# Mutating a nanobody against a Bacillaceae DUF2479 protein

The target is a DUF2479 domain-containing protein from Bacillaceae.

Target sequence: MSEIKAGDNGTVLELLIRDKGAIVPLNGAIVDAVIKNGARRFVKQAVRIVDPANGICETLLTREDLANSGRYQIQGVVKYPSDGDKDFASDVVYFQVGYRI

Starting nanobody, numbered sequentially along the chain: EVQLVESGGGLVQPGGSLRLSCAASGVTSSTNVMGWFRQAPGKGREFVATHYLFGGSARTNYADSVKGRFTISRDNAGNSVYLQMNSLRAEDTAVYYCLFAEYNERPGEGSKYYWGQGTQVTVSS

In silico complex, binder last:
Amino acid sequence: MSEIKAGDNGTVLELLIRDKGAIVPLNGAIVDAVIKNGARRFVKQAVRIVDPANGICETLLTREDLANSGRYQIQGVVKYPSDGDKDFASDVVYFQVGYRI
Amino acid sequence: EVQLVESGGGLVQPGGSLRLSCAASGVTSSTNVMGWFRQAPGKGREFVATHYLFGGSARTNYADSVKGRFTISRDNAGNSVYLQMNSLRAEDTAVYYCLFAEYNERPGEGSKYYWGQGTQVTVSS
């Protein structure tokens, strides 16, 4: 378990996608990760699905993504192209980004 | 704007093979997802396979109903996707649609995806 620090580059963030506590299967899904840090909001688009049956995906966080220390929120927006334009937002998960000395 | 052209559909006997192709034009990102979905008459579209391309790295996912029989792949340039379909069964009969999804260059927006017009696959005993 490693601690993420502000300014880190190339951190792989693994997400377990849940909705109301239940694992969301990602078979055939397109997932965007919406990330918020204070007033700053950004999106990691079309994240890589690692284990669809178990709701696991991952994204790469850049130095720009991790520019600030503090509490980050992350939420998956899950689309199933089989279901037209419908999507839903997953449960919000939090992670901390520490200071650089 | 991305445009997709599928080809390779046709009529085949059970147990036979077909290879579908989908060419994408207007691609602006080397990080994208291409895949195949299918729709039988009177049913919704269902997932078949996806190929995630992250630069020089790739990952594939398959529907359980086709696993071990179908293989998704890309050309070297990454602008075309193929679906090798082996051991075909009557239940594989459907229109097969290519899907393309890529990073949207507007950071606050979600990904955008596109459909081809479809190619008919008929598995007839």

All structures and mutation effects here come from computer prediction, and none has been measured.

## 1. Gly108→Asp

Is Gly108→Asp, in the nanobody's CDR3, predicted to be a help, a hindrance or neither?

Result: A hindrance. In the parent, here the starting design, Gly108 makes a backbone hydrogen bond to target Arg41. Aspartate might seem a natural partner for arginine, yet the variant has no reliable pose. The loop may need glycine's flexibility.

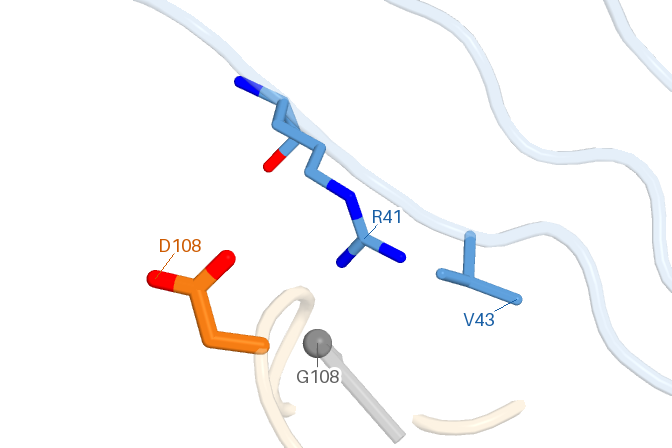
Gly108→Asp near target Arg41 and Val43, with the old side chain gray, the new one orange and target residues blue. Here and below, any dashes link polar atoms that lie close in one sampled model; some don't hold up in repeat predictions, and the text doesn't count them.

## 2. Glu109→Thr

Does Glu109→Thr, in CDR3, help or hurt predicted binding?

Result: It hurts badly. The parent's Glu109 makes a backbone hydrogen bond to target Gln45. Threonine could in principle do the same, so the contacts do not explain why this variant cannot be placed with confidence.

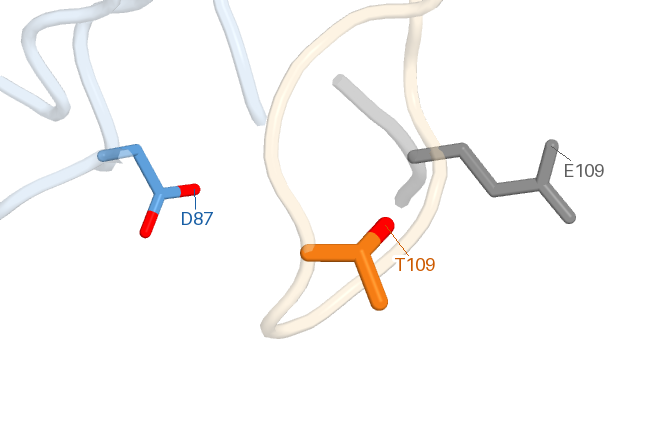
Glu109→Thr laid onto the parent's pose, with target Asp87.

## 3. Gly110→Ser

After Gly110→Ser, also in CDR3, is the nanobody expected to attach better?

Result: No, less well. Gly110 only grazes target Asp32, Val43 and Gln45, and with serine the binding geometry becomes uncertain. A small polar group may be awkward here, though that is conjecture.

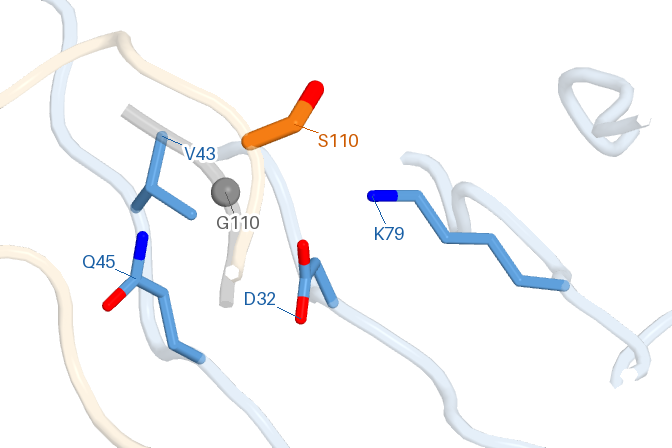
Gly110→Ser with target Asp32, Val43, Gln45 and Lys79.

## 4. Leu99→Asn

True or false: Leu99→Asn, at the start of CDR3, weakens predicted binding.

Result: True, and by a lot. Leu99 rests against target Pro81, as do the nanobody's Phe37, Tyr113 and Trp115. Asparagine yields no dependable pose, plausibly because its polar amide is ill suited to this nonpolar cluster.

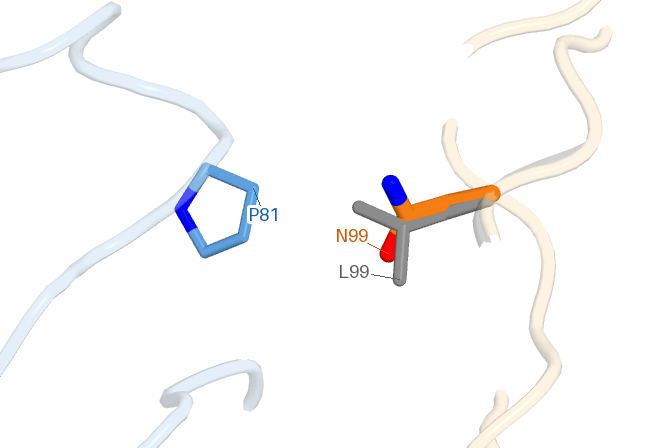
Leu99→Asn laid onto the parent's pose, with target Pro81.

## 5. Val33→Ala and Ala58→Gly

Do Val33→Ala in CDR1 and Ala58→Gly in CDR2 leave predicted affinity intact?

Result: No, it drops. Val33 packs against target Ile30, while Ala58 has no lasting contact. The variant's placement is uncertain. Less hydrophobic contact or a looser CDR2 could be responsible, but the two mutations cannot be separated.

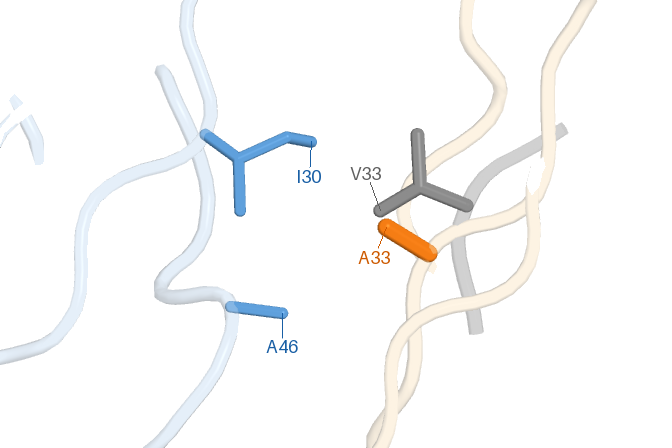
Val33→Ala with target Ile30 and Ala46.

## 6. Thr50→Leu

Is Thr50→Leu, in CDR2, predicted to improve on the parent?

Result: Yes, an improvement. Threonine makes no consistent contact, whereas leucine reaches Gly28 in a target loop. Glycine leaves its backbone exposed, and the longer nonpolar side chain probably fills the space above it. This variant becomes the parent.

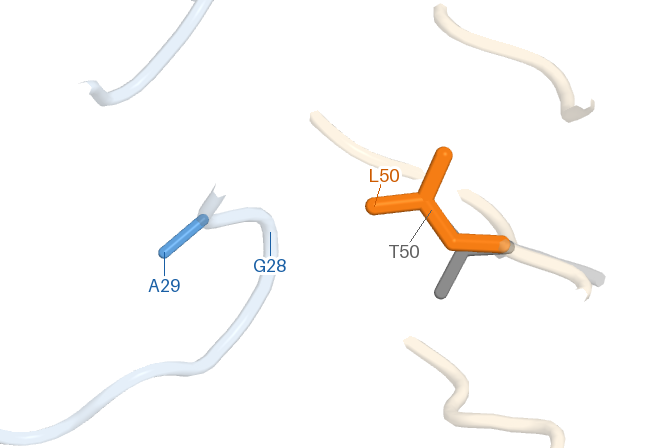
Thr50→Leu with target Gly28 and Ala29.

## 7. Leu50→Val and Phe54→Gly

What is the verdict on Leu50→Val with Phe54→Gly, both in CDR2: help, hindrance or neither?

Result: A predicted hindrance. Valine falls short of target Gly28. Phe54 lies against target Arg48, Thr59 and Leu60, but glycine merely brushes Arg48. The nanobody's Ser57 and Tyr113 gain contacts, although Tyr113 loses its hydrogen bond to the backbone of target Gly84. Lost packing at either mutated site could explain the decline, and the parent stays.

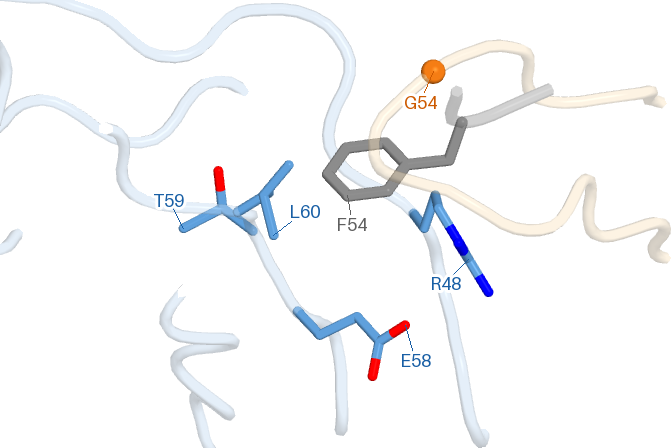
Phe54→Gly with target Arg48, Glu58, Thr59 and Leu60.

## 8. Leu99→Glu

Does Leu99→Glu hurt or help in the prediction?

Result: It hurts severely. Leucine's packing on target Pro81 gives way to a complex with no trustworthy arrangement. Burying a charge among nonpolar rings is costly, and together with the asparagine variant this suggests that the site rejects polar groups.

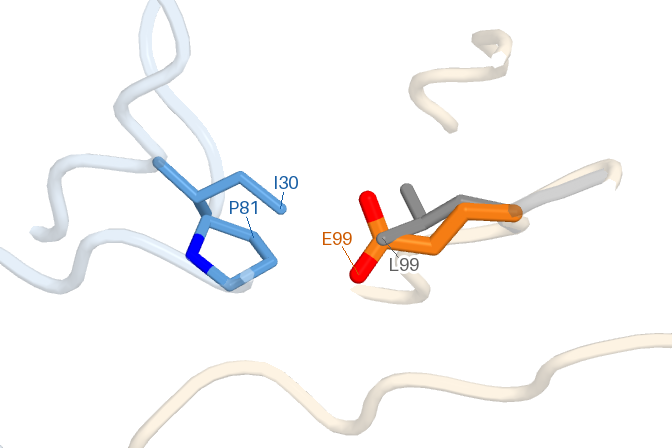
Leu99→Glu laid onto the parent's pose, with target Ile30 and Pro81.

## 9. Leu99→Pro and Asn104→Val

With Leu99→Pro and Asn104→Val in CDR3, should the nanobody attach better?

Result: No, it is predicted to attach about as before. The pose shifts, however. Pro99 has no regular target contact, and position 104 trades its backbone hydrogen bond to target Gln45 for one to Arg41.

The nanobody's Phe47 and Leu50 leave target Gly28, and its Arg45 loses a backbone bond to Ser82. In exchange, its Val33, Phe37 and Arg45 pack on target Ala46, Ile30 and Pro81, respectively. These changes seem to cancel, and neither mutation is kept.

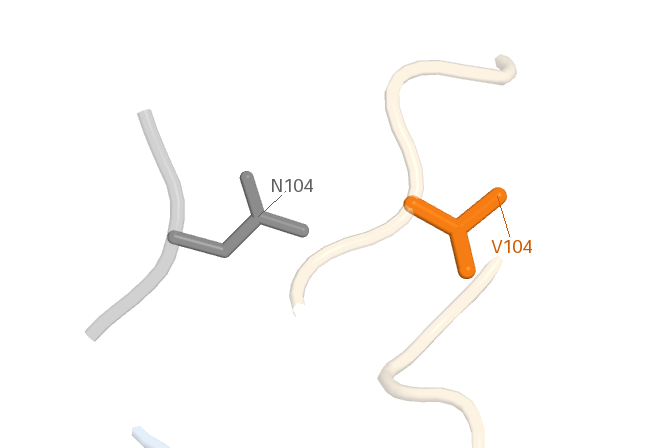
Asn104→Val with the old binder laid onto the new pose and no target residue near enough to draw.

## 10. Arg59→Leu and Tyr103→Lys

True or false: Arg59→Leu in CDR2 with Tyr103→Lys in CDR3 makes a weaker binder.

Result: False, it is predicted to be stronger. Arg59 packs on target Arg48 and Val50, bringing two positive charges close together. Leucine removes that pairing and lies against target Ile49 and Val50. Lys103 packs on target Gln45, as tyrosine does.

Elsewhere, the nanobody's Arg106 and Ser111 gain hydrogen bonds to target Gln45 and Lys79, respectively, and its Tyr113 meets Ile30. Relief of repulsion is a plausible cause, but neither mutation is tested alone. Both are carried forward.

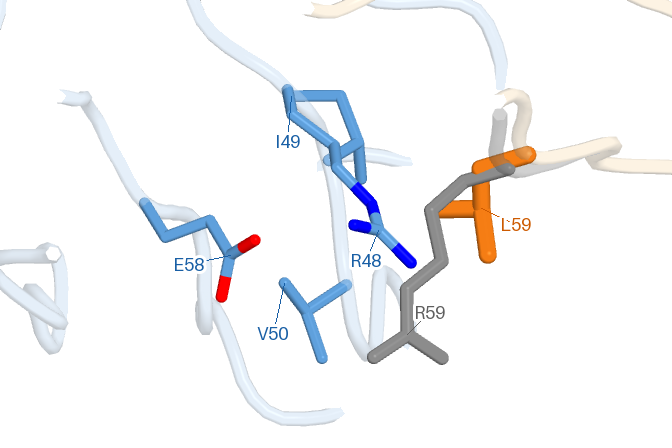
Arg59→Leu with target Arg48, Ile49, Val50 and Glu58.

## 11. Lys112→Gly

Does predicted affinity survive Lys112→Gly in CDR3?

Result: No, it falls sharply. Lys112 has only a glancing contact with target Lys79, yet the variant has no convincing pose. So little contact cannot explain the loss. Perhaps glycine loosens the backbone between the nanobody's Ser111 and Tyr113, which both engage the target.

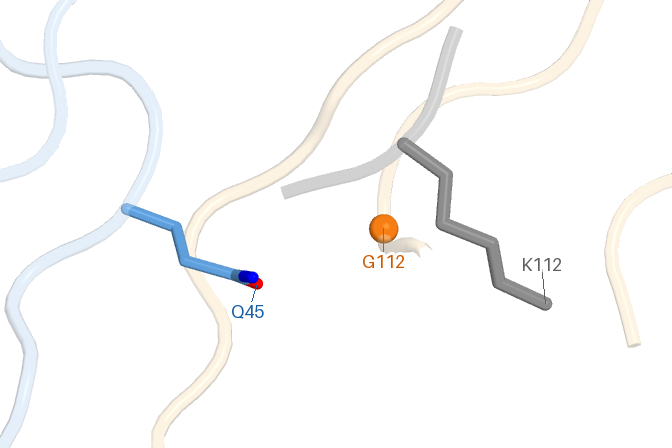
Lys112→Gly with target Gln45.

## 12. Phe54→Met

Is Phe54→Met, in CDR2, expected to be an improvement on the parent?

Result: Yes, a large one. Methionine keeps phenylalanine's contacts with target Arg48, Thr59 and Leu60 and adds Val12 and Glu58. A flexible hydrophobic chain probably follows these strands more closely than a rigid ring can.

The nanobody's Asn32 gains a hydrogen bond to the backbone of target Gln45, and its Tyr52 and Ser57 add contacts with Arg48. Its Leu59 leaves target Ile49, while its Asn61 and Arg106 each lose a hydrogen bond. This variant becomes the parent.

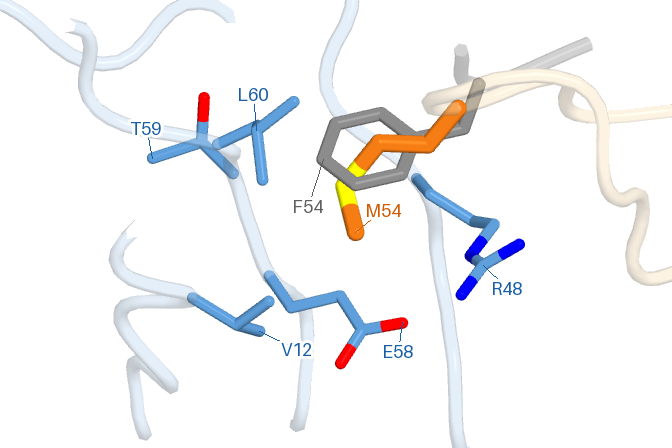
Phe54→Met with target Val12, Arg48, Glu58, Thr59 and Leu60.

## 13. Leu50→Ile and Gly108→Leu

Are Leu50→Ile in CDR2 and Gly108→Leu in CDR3 a help, a hindrance or neither?

Result: A major predicted hindrance. Isoleucine loses target Gly28 and only skims Ala29, while Leu108 retains the backbone bond to target Arg41. The nanobody's Asn32, Met54 and Leu99 lose contacts with target Gln45, Val12 and Ile30, respectively. Either mutation could be responsible, since valine at 50 and aspartate at 108 also appear in weaker variants.

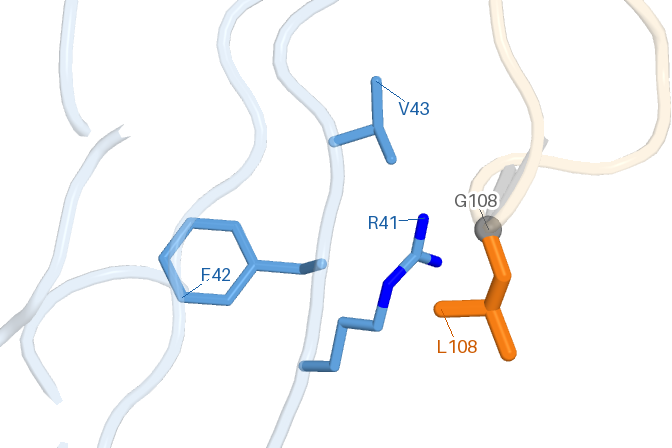
Gly108→Leu with target Arg41, Phe42 and Val43.

## 14. Gly110→Met

Does Gly110→Met, in CDR3, help or hurt computed binding?

Result: Neither. Glycine scarcely reaches target Asp32 and Gln45, whereas methionine packs on target Asp32, Val34, Val43 and Val77. There is apparently room, so bulk is unlikely to explain the serine result. Added packing may just offset the loss of glycine's flexibility. The parent stays.

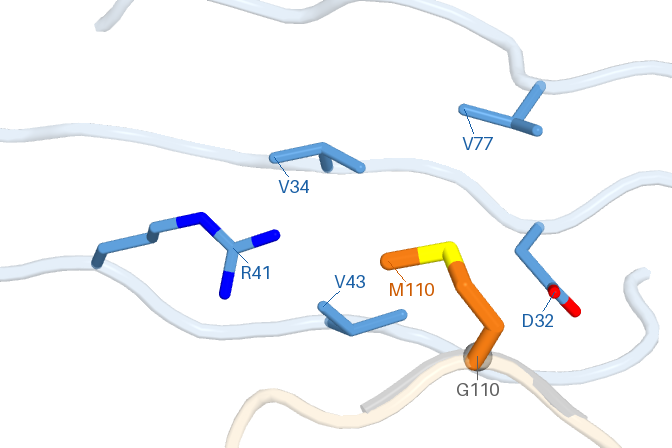
Gly110→Met with target Asp32, Val34, Arg41, Val43 and Val77.

## 15. Glu105→Pro

After Glu105→Pro, in CDR3, is the nanobody predicted to attach better?

Result: No, much as before. Neither residue keeps a contact with the target, and the loop seems to tolerate both the lost charge and proline's rigidity. Glu105 is retained.

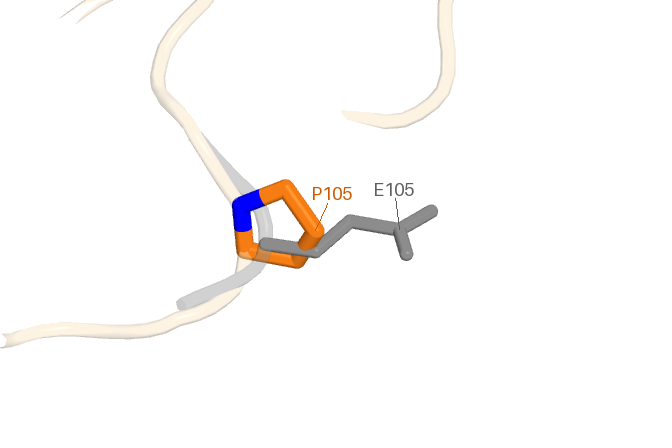
Glu105→Pro, with no target residue near enough to draw.

## 16. Gly55→Tyr

True or false: Gly55→Tyr, in CDR2, lowers predicted affinity.

Result: True. Tyrosine reaches target Leu60, where glycine has no stable contact. But the nanobody's Asn32 loses its bond to the backbone of target Gln45, and its Val33 and Ala101 replace Leu99 and Tyr113 against target Ile30. The new contact seems to come at the expense of the fit elsewhere.

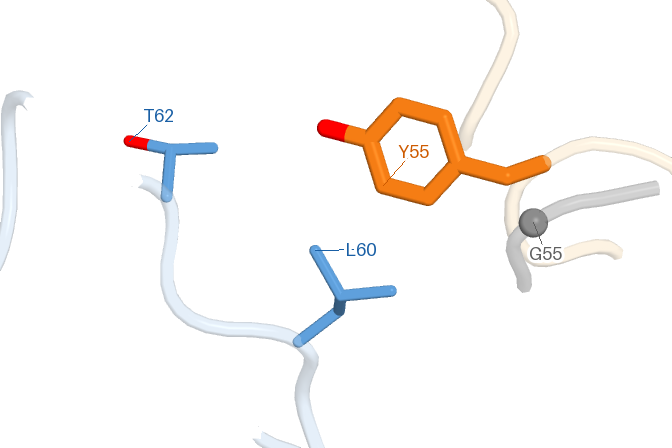
Gly55→Tyr with target Leu60 and Thr62.

## 17. Glu109→Ile

Does Glu109→Ile, in CDR3, leave predicted affinity intact?

Result: Yes, essentially intact, and the parent stays. Isoleucine preserves the backbone hydrogen bond to target Gln45, so the charge appears dispensable here. Isoleucine is branched like threonine, whose poor showing in an earlier parent remains unexplained.

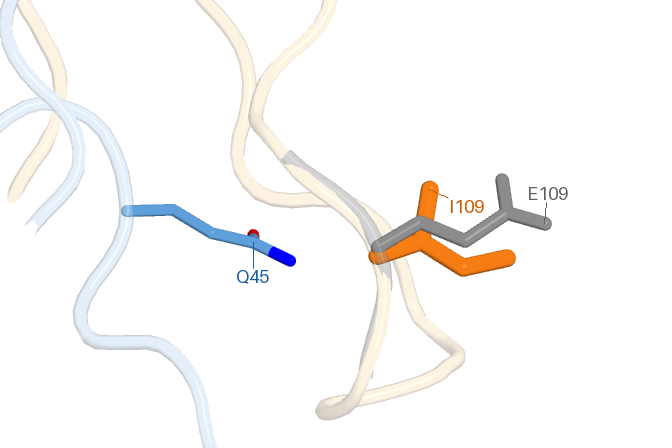
Glu109→Ile with target Gln45.

## What this target wants from a binder

The best design is variant 12, which carries Thr50→Leu, Phe54→Met, Arg59→Leu and Tyr103→Lys. It has a confidently modelled interface and is predicted to bind far better than the starting nanobody.

Final sequence: EVQLVESGGGLVQPGGSLRLSCAASGVTSSTNVMGWFRQAPGKGREFVALHYLMGGSALTNYADSVKGRFTISRDNAGNSVYLQMNSLRAEDTAVYYCLFAEKNERPGEGSKYYWGQGTQVTVSS

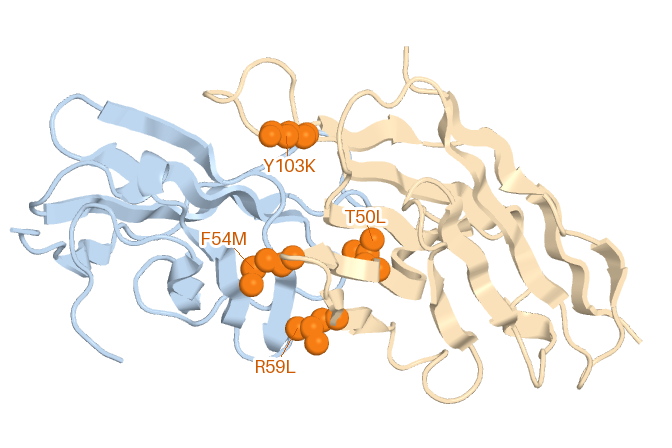
The final complex, with the target pale blue, the binder pale orange and side chains that differ from the start as orange spheres.

In CDR2, the predictions favor well-fitted hydrophobic side chains: leucine at 50 to reach target Gly28, and methionine at 54 to span target Val12, Arg48 and Glu58 to Leu60. They also appear to favor an uncharged residue at 59 beside target Arg48, though that evidence comes from a paired mutation. The nanobody's Tyr52 and Ser57 add hydrogen bonds to target Ala29 and Arg48.

Around target Pro81, the predictions favor a nonpolar cluster of the nanobody's Phe37, Leu99, Tyr113 and Trp115. CDR3 also supplies backbone hydrogen bonds, from Asn104 and Glu109 to target Gln45, from Gly108 to target Arg41, and from Ser111 to target Asp32 and Lys79, so its shape probably matters as much as its side chains.

The predictions argue against polar residues at 99, tyrosine at 55, threonine at 109, serine at 110 and glycine at 112, and they favor keeping Gly108. Extra contact alone is no guarantee: a new side chain seems to pay off only when the rest of the interface still fits.